# Replacements in an antibody Fv against a Bacillota polymerase beta nucleotidyltransferase domain-containing protein

Target sequence: MIRASGDFEEIFGVHAAQMLEICRAIKALPDVEKIVLFGSFAKGNAKKQSDIDLAVFFDASDARLLRQYRQLARICVNATLDIQVQPFHTYELATPCGIIEEIEAYGLELCP

Starting Fv, numbered sequentially along the heavy (H:) and light (L:) chains, whose prefixes distinguish its residues from the target's: VH: QVQLVQSGAEVKKPGASVKVSCKASGYNFTNSVINWVRQAPGQGLEWIGWIFIRSLSIKYNEKFKGRVTMTRDTSISTAYMELSRLRSDDTAVYYCATGDFETPEGMEYWGQGTLVTVSS VL: DIQMTQSPSSLSASVGDRVTITCKASQNVDDELAWFQQKPGKAPKALIYSADTLYSGVPSRFSGSGSGTDFTLTISSLQPEDFATYYCQQSENLPFTFGQGTKLEIK

Predicted structure:
Amino acid sequence: MIRASGDFEEIFGVHAAQMLEICRAIKALPDVEKIVLFGSFAKGNAKKQSDIDLAVFFDASDARLLRQYRQLARICVNATLDIQVQPFHTYELATPCGIIEEIEAYGLELCP
Amino acid sequence: QVQLVQSGAEVKKPGASVKVSCKASGYNFTNSVINWVRQAPGQGLEWIGWIFIRSLSIKYNEKFKGRVTMTRDTSISTAYMELSRLRSDDTAVYYCATGDFETPEGMEYWGQGTLVTVSS
Amino acid sequence: DIQMTQSPSSLSASVGDRVTITCKASQNVDDELAWFQQKPGKAPKALIYSADTLYSGVPSRFSGSGSGTDFTLTISSLQPEDFATYYCQQSENLPFTFGQGTKLEIK
């Protein structure tokens, strides 16, 4: 089950302030329903060079996913850590596949 | 130096299946989107669908739903499109195409095309 | 599905001419409109995205304009390498759809 995240400082350490800014910028995009952290940072086993894995769920037409991918990349491009960001439509949560299986297992919702 | 290299031409009988491969190089394949597009001889372009490589977010043109399957193997940077229950009007050149974060369309770079001929 | 209708279907022009090709969408596609060039036996080449933005490496004689339903591709001074078929494509709605093509031939 996707759970709410705890303190950003516990998850991201010295990067917490930047991740909060990025999360807020993502939430400001049209049609964002949910931001989910997965991967090593969500599992608590991130290393110094680990990527940050974000899934962003949108409630808009499916065609918008390419545009949404671009918008997310633009927000994340200058981050100190490498952010691997992926857009999804919200209904994809109902169909377990690939990243959705990881998110269901241990995903942490950011900025609910 | 983005490059997409597709598998070779195929001749199939009606009712068969074909699987076209698209091997990517020169960019981050895993963080990309592959579109599949076809072109019947002397005709225009027709979108078949897309696959977001990392997320496995897949969309098919409803015209092909039930007959098309898109997959990928990130270990060899290769995307696949399989079309089943082939008909003579599936004769076409099949293209893969991609774009990156900095170009929004997902069809900036194209493979060389794979001719699939369906004849009885 | 959104139908994309190009005009003209074909035209003949001379090197140095100004050429205009139009693309009409059956419903509003905002600025989600791309243009492609295709030569015989070759894959399409991307020219323009977001109605008016050139891809890197595309010559500046190409320009695009329009929004909503009416779009135009312009070649300001035709060169020998520009004789090809041109397609518009919308990406506002699935399925993505292409115009039927405009064949530009040497006069």

All structures and binding effects were computed predictions, not measurements.

## Trial 1: N to H at position H:31, F to S at H:52, L to F at L:94

With these replacements applied to the starting design, the first template, predicted binding fell sharply. H:N31 had hydrogen-bonded to Y69, Q84 and Q86, H:F52 had covered L65, L66, Y69 and P87, and L:L94 had lain against D62 and A63. The variant could not be placed reliably, so the loss of the aromatic ring was only a plausible cause.

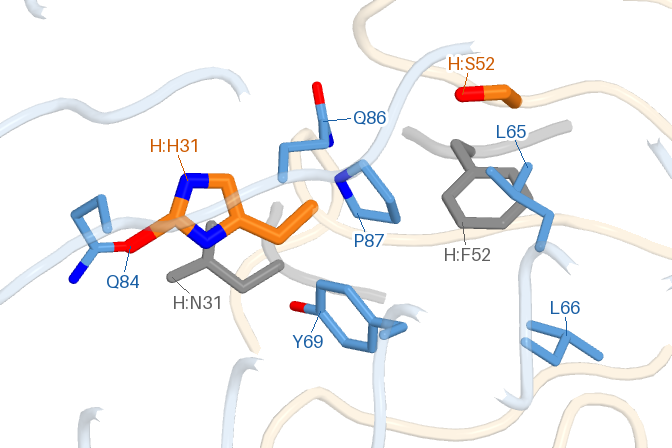
N to H at H:31 and F to S at H:52 near L65, L66, Y69 and Q86, with old side chains gray, new ones orange and target residues blue. Here and below, any dashes link polar atoms that lie close in one sampled model; the text goes by what most predictions agree on, which may be fewer bonds.

## Trial 2: F to S at position H:101

This variant was predicted to be the stronger binder and became the template. In CDR-H3, phenylalanine had rested on Y69, whereas serine only grazed A73. The contacts did not explain the gain.

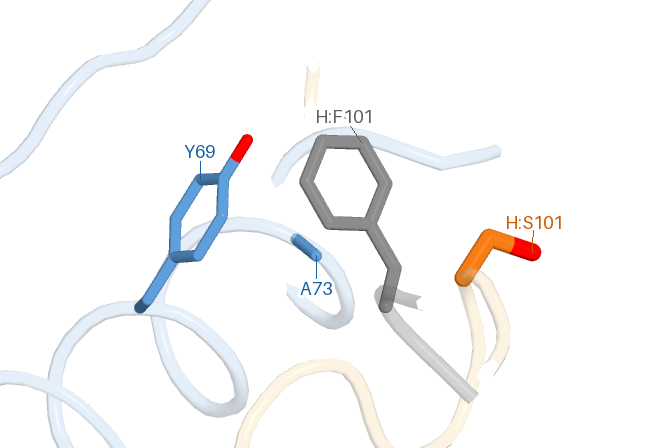
F to S at H:101, with Y69 and A73.

## Trial 3: N to R at position H:31, S to H at H:57, M to K at H:107

These replacements produced much tighter predicted binding and were carried forward. In CDR-H1, H:R31 kept the backbone hydrogen bond to Y69 and traded those to Q84 and Q86 for a salt bridge with D82. In CDR-H2, H:H57 preserved serine's bond to E92 and added packing on L65 and F88. Position H:107 had no lasting contact either way, but H:D100 now paired with R74. Better charge matching and packing probably helped, though no replacement was isolated.

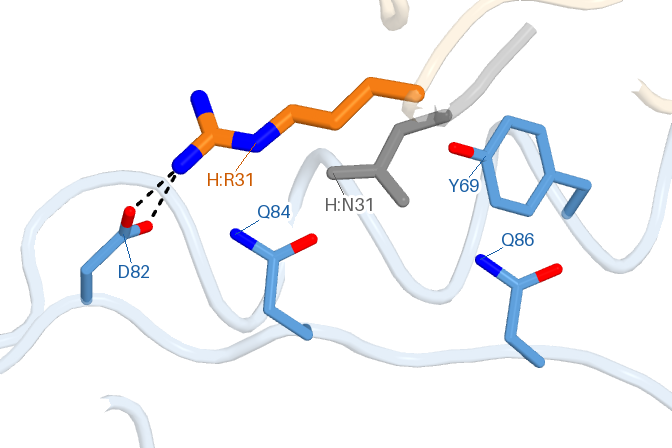
N to R at H:31, with Y69, D82, Q84 and Q86.

## Trial 4: V to F at position H:33, S to T at H:55, S to A at H:101, L to Q at L:94

Grafting these onto the template greatly loosened its predicted grip. H:F33 met the same L66 and Y69 as valine, H:T55 touched Q86 as well as F88, and H:A101 met A73 instead of R70. L:Q94 exchanged packing for a hydrogen bond to the A63 backbone. H:W50 lost A63, perhaps because extra bulk disturbed the fit.

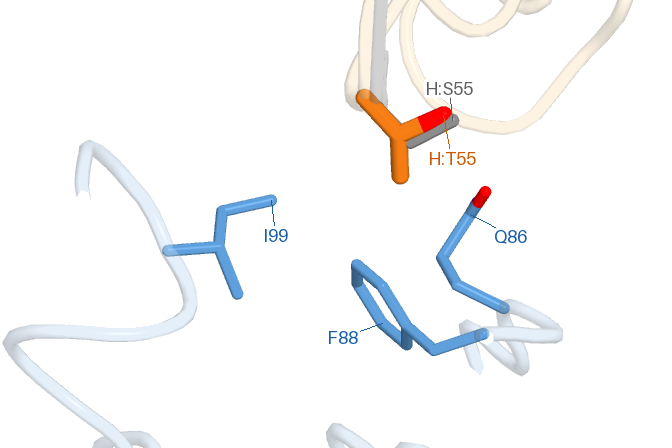
S to T at H:55, with Q86, F88 and I99.

## Trial 5: S to E at position H:55, N to S at L:93, L to M at L:94

This form was predicted to grip far less tightly. H:E55 kept F88 and reached I99, while the two CDR-L3 positions retained their contacts. H:H57 lost L65 and H:R54 lost Q86. A carboxylate may have suited the hydrophobic surroundings poorly, despite bonding to the I99 backbone.

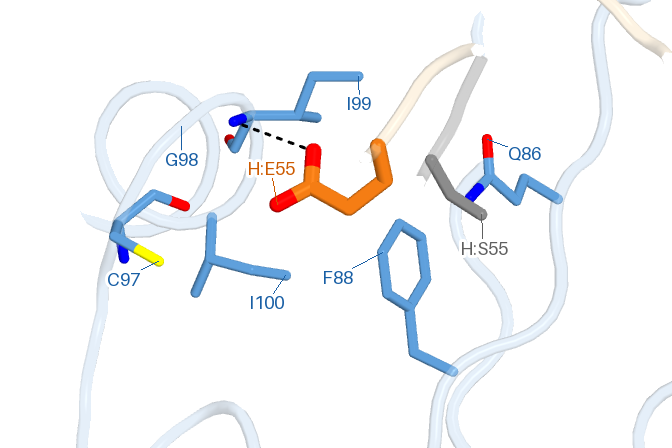
S to E at H:55, with Q86, F88 and I99.

## Trial 6: R to H at position H:31, F to Y at H:52, D to E at H:100, D to L at L:30

When these were modeled, the complex was severely destabilized. They altered the partners of D82, R70, R74 and R64, and added a hydroxyl to the ring covering L65, L66 and Y69. No trustworthy pose emerged to separate these effects.

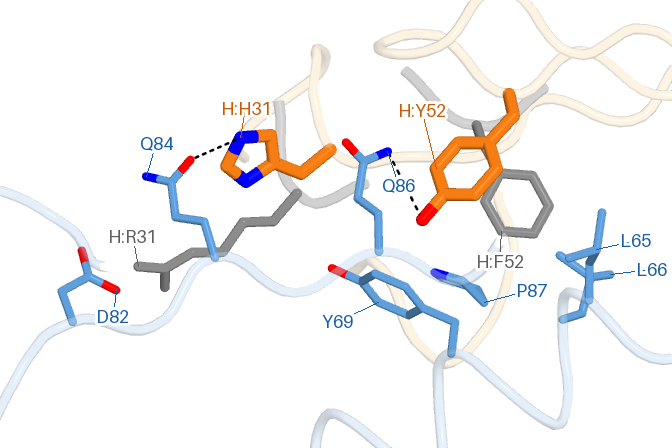
F to Y at H:52 and R to H at H:31, with L65, L66, Y69 and D82.

## Trial 7: G to E at position H:106

With this replacement, predicted binding went down. Glycine had made no persistent contact, while glutamate formed salt bridges with R70 and R74. However, H:D100 lost R74 and H:E102 lost Y69. In this version of CDR-H3, the new acid may have displaced interactions more than it added to them.

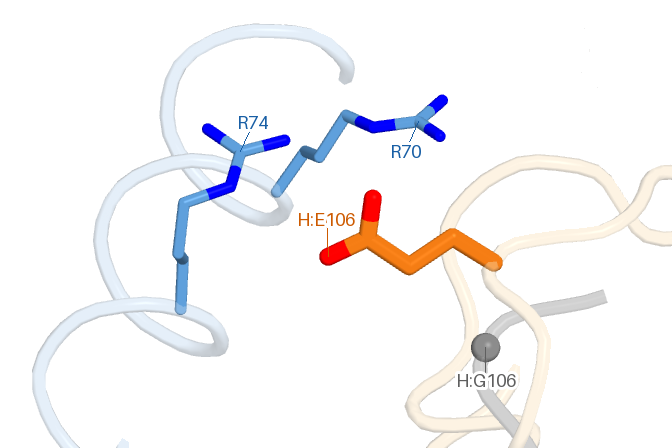
G to E at H:106, with R70 and R74.

## Trial 8: R to S at position H:31, E to D at L:92, L to I at L:94

Built from the template, this variant was predicted to be by far the weaker binder. H:S31 kept the backbone bond to Y69 and bonded to Q84, but gave up D82. L:D92 still paired with R64, while L:I94 retained A63 and lost D62. Either loss could have contributed.

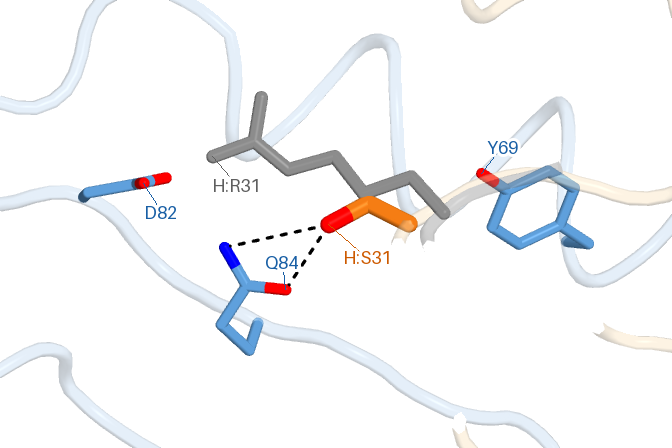
R to S at H:31, with Y69, D82 and Q84.

## Trial 9: G to P at position H:99

This replacement produced essentially unaltered predicted binding, and the template stayed. Glycine had only brushed R70, whereas proline packed against Y69 and R70. The next three CDR-H3 residues each lost a contact, which may have offset the gain.

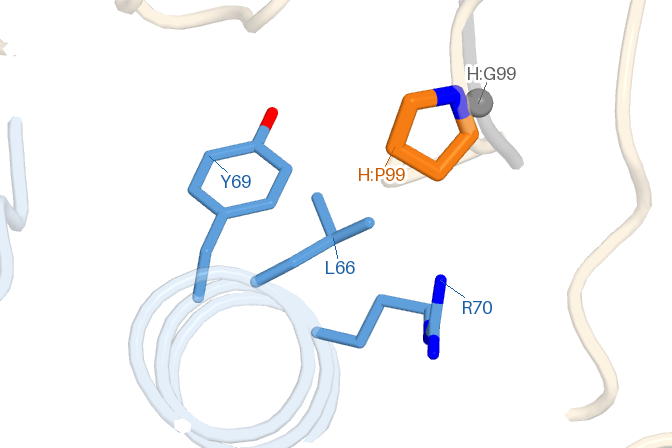
G to P at H:99, with L66, Y69 and R70.

## Trial 10: S to G at position H:55

Grafting this onto the template loosened its predicted grip drastically. Serine had sat against F88, but glycine merely skimmed Q86 and I99. H:W50 lost A63, H:F52 lost L65 and H:R54 lost Q86. Together with the threonine and glutamate variants, this suggested that serine both fitted the space and supported the shape of CDR-H2.

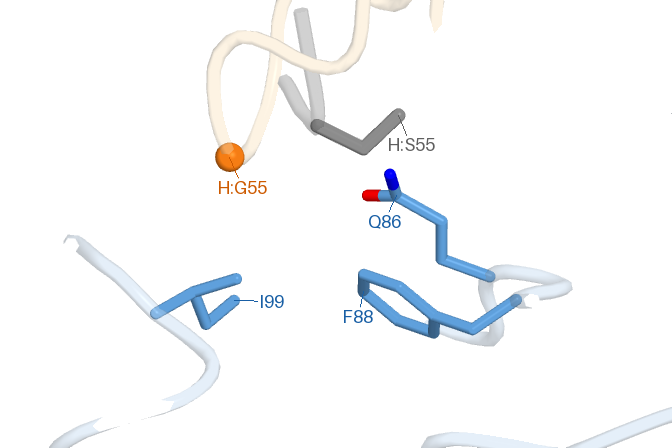
S to G at H:55, with Q86, F88 and I99.

## Trial 11: V to A at position H:33, R to L at H:54, D to N at H:100, Y to S at L:55

This form was expected to grip much less tightly. The pose shifted, with H:A33 no longer reaching L66 or Y69 and H:L54 exchanging the D53 salt bridge and Q86 for I99. Neutral H:N100 lost R70 and R74, and L:S55 lost a marginal touch on R70. Reduced packing and charge pairing probably combined.

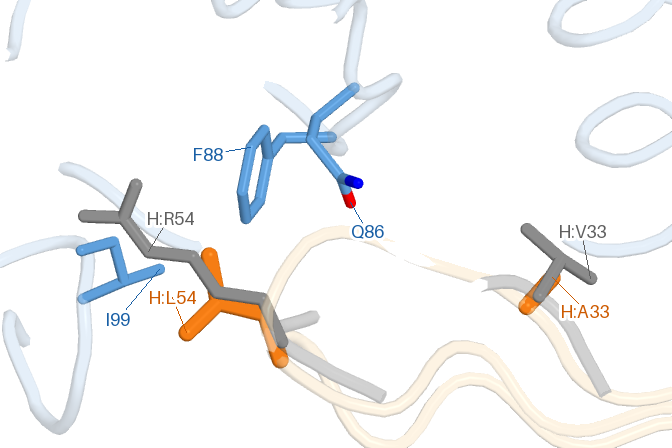
R to L at H:54 and V to A at H:33, with Q86, F88 and I99 and the old binder overlaid on the new pose.

## Trial 12: R to F at position H:54, G to S at H:99, S to R at H:101

When these were modeled, the complex's stability was about unchanged, and none was kept. H:F54 gave up the D53 salt bridge but spread over F38, Q84, Q86 and I99. H:S99 hydrogen-bonded to R70, and H:R31 gained D51. H:R101 came close to the like-charged R74, possibly cancelling any benefit.

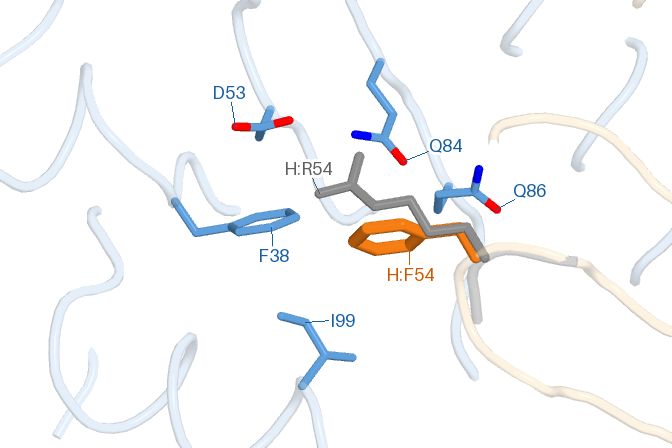
R to F at H:54, with F38, D53, Q84, Q86 and I99.

## Trial 13: R to N at position H:31, N to Y at H:35, G to W at H:99

With these applied, predicted binding stayed roughly flat, so the template stood. H:N31 traded D82 for Q84. H:Y35 hydrogen-bonded to R70, where asparagine had just brushed L66, and H:W99 lay across Y69, R70, A73 and R74. The added helix coverage may have compensated for lost salt bridges to D82 and R74.

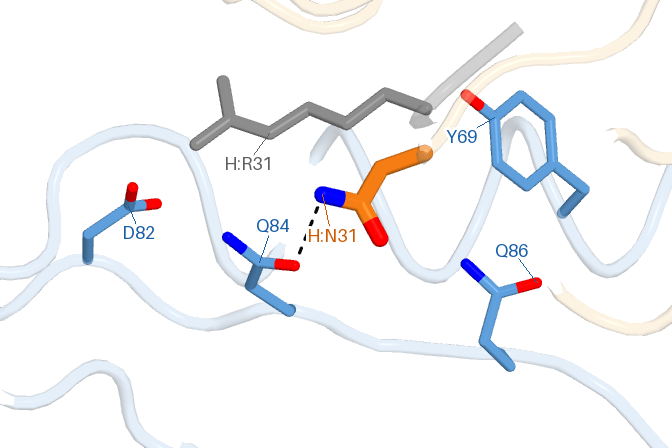
R to N at H:31, with Y69, D82, Q84 and Q86.

## Trial 14: D to V at position L:30

This variant was predicted to be neither stronger nor weaker and was not adopted. In CDR-L1, aspartate had paired with R64, whereas valine made no stable contact. The salt bridge appeared dispensable, perhaps because L:E92 also served R64.

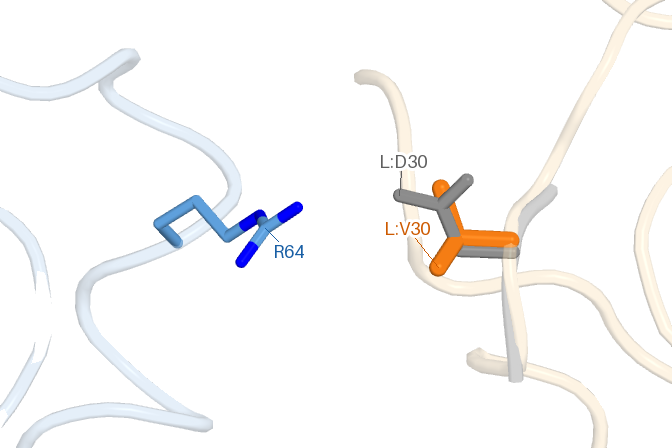
D to V at L:30, with R64.

## Trial 15: R to F at position H:54, S to F at H:101, E to Q at H:102, G to E at H:106

These replacements produced tighter predicted binding and gave a new template. H:F54 again covered F38, Q84, Q86 and I99, and H:R31 gained D51. The restored H:F101 packed on L66, Y69 and R70, while H:Q102 left Y69 and H:E106 took over R74 from H:D100. Since H:F101 and H:E106 had each been unfavorable earlier, context evidently mattered. Neutralizing H:102 may have eased crowding of negative charge in the loop.

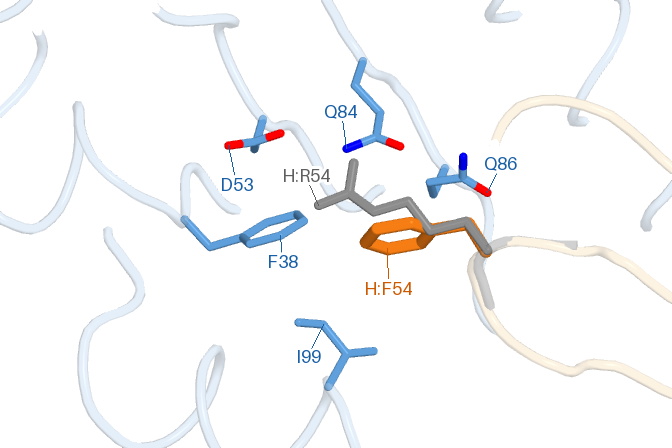
R to F at H:54, with F38, D53, Q84, Q86 and I99.

## Trial 16: F to T at position H:54

Grafting this onto the template left its predicted grip about the same, and phenylalanine was retained. Threonine touched only Q86, and H:R31 lost D51 and Q84. The ring's broad packing was therefore unlikely to be the main source of the preceding gain.

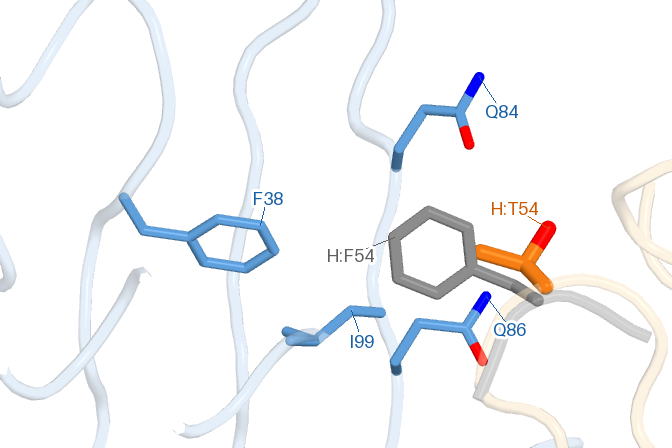
F to T at H:54, with F38, Q84, Q86 and I99.

## The final design and what the predictions favored

The best design came from trial 15 and was predicted to bind far better than the start, with a confidently modeled interface. It differed by H:R31, H:F54, H:H57, H:Q102, H:E106 and H:K107.

Final sequence: VH: QVQLVQSGAEVKKPGASVKVSCKASGYNFTRSVINWVRQAPGQGLEWIGWIFIFSLHIKYNEKFKGRVTMTRDTSISTAYMELSRLRSDDTAVYYCATGDFQTPEEKEYWGQGTLVTVSS VL: DIQMTQSPSSLSASVGDRVTITCKASQNVDDELAWFQQKPGKAPKALIYSADTLYSGVPSRFSGSGSGTDFTLTISSLQPEDFATYYCQQSENLPFTFGQGTKLEIK

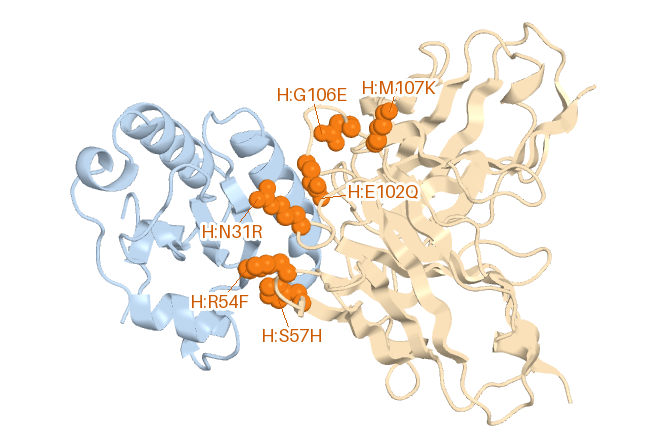
The whole final complex, with the target pale blue, the binder pale orange and side chains differing from the start as orange spheres.

The predictions favored hydrophobic cover for L65, L66 and Y69, supplied by H:V33, H:W50, H:F52 and H:F101, although the ring at H:101 depended on context. Near F88 they favored serine at H:55, with H:H57 both packing and bonding to E92.

Complementary charges surrounded this core. H:R31 met D51 and D82, H:K59 met D62, L:E32 and L:E92 met R67 and R64, and H:E106 met R74, though only alongside other replacements did that acid accompany a gain. Positions H:54, H:99 and L:30 tolerated variation.

The clearest change to avoid was glycine at H:55. Every variant altering H:V33, H:F52, H:D100 or L:L94 also fared far worse, though always with other replacements present. Extra contacts alone did not ensure better predicted binding, particularly when neighboring residues lost theirs.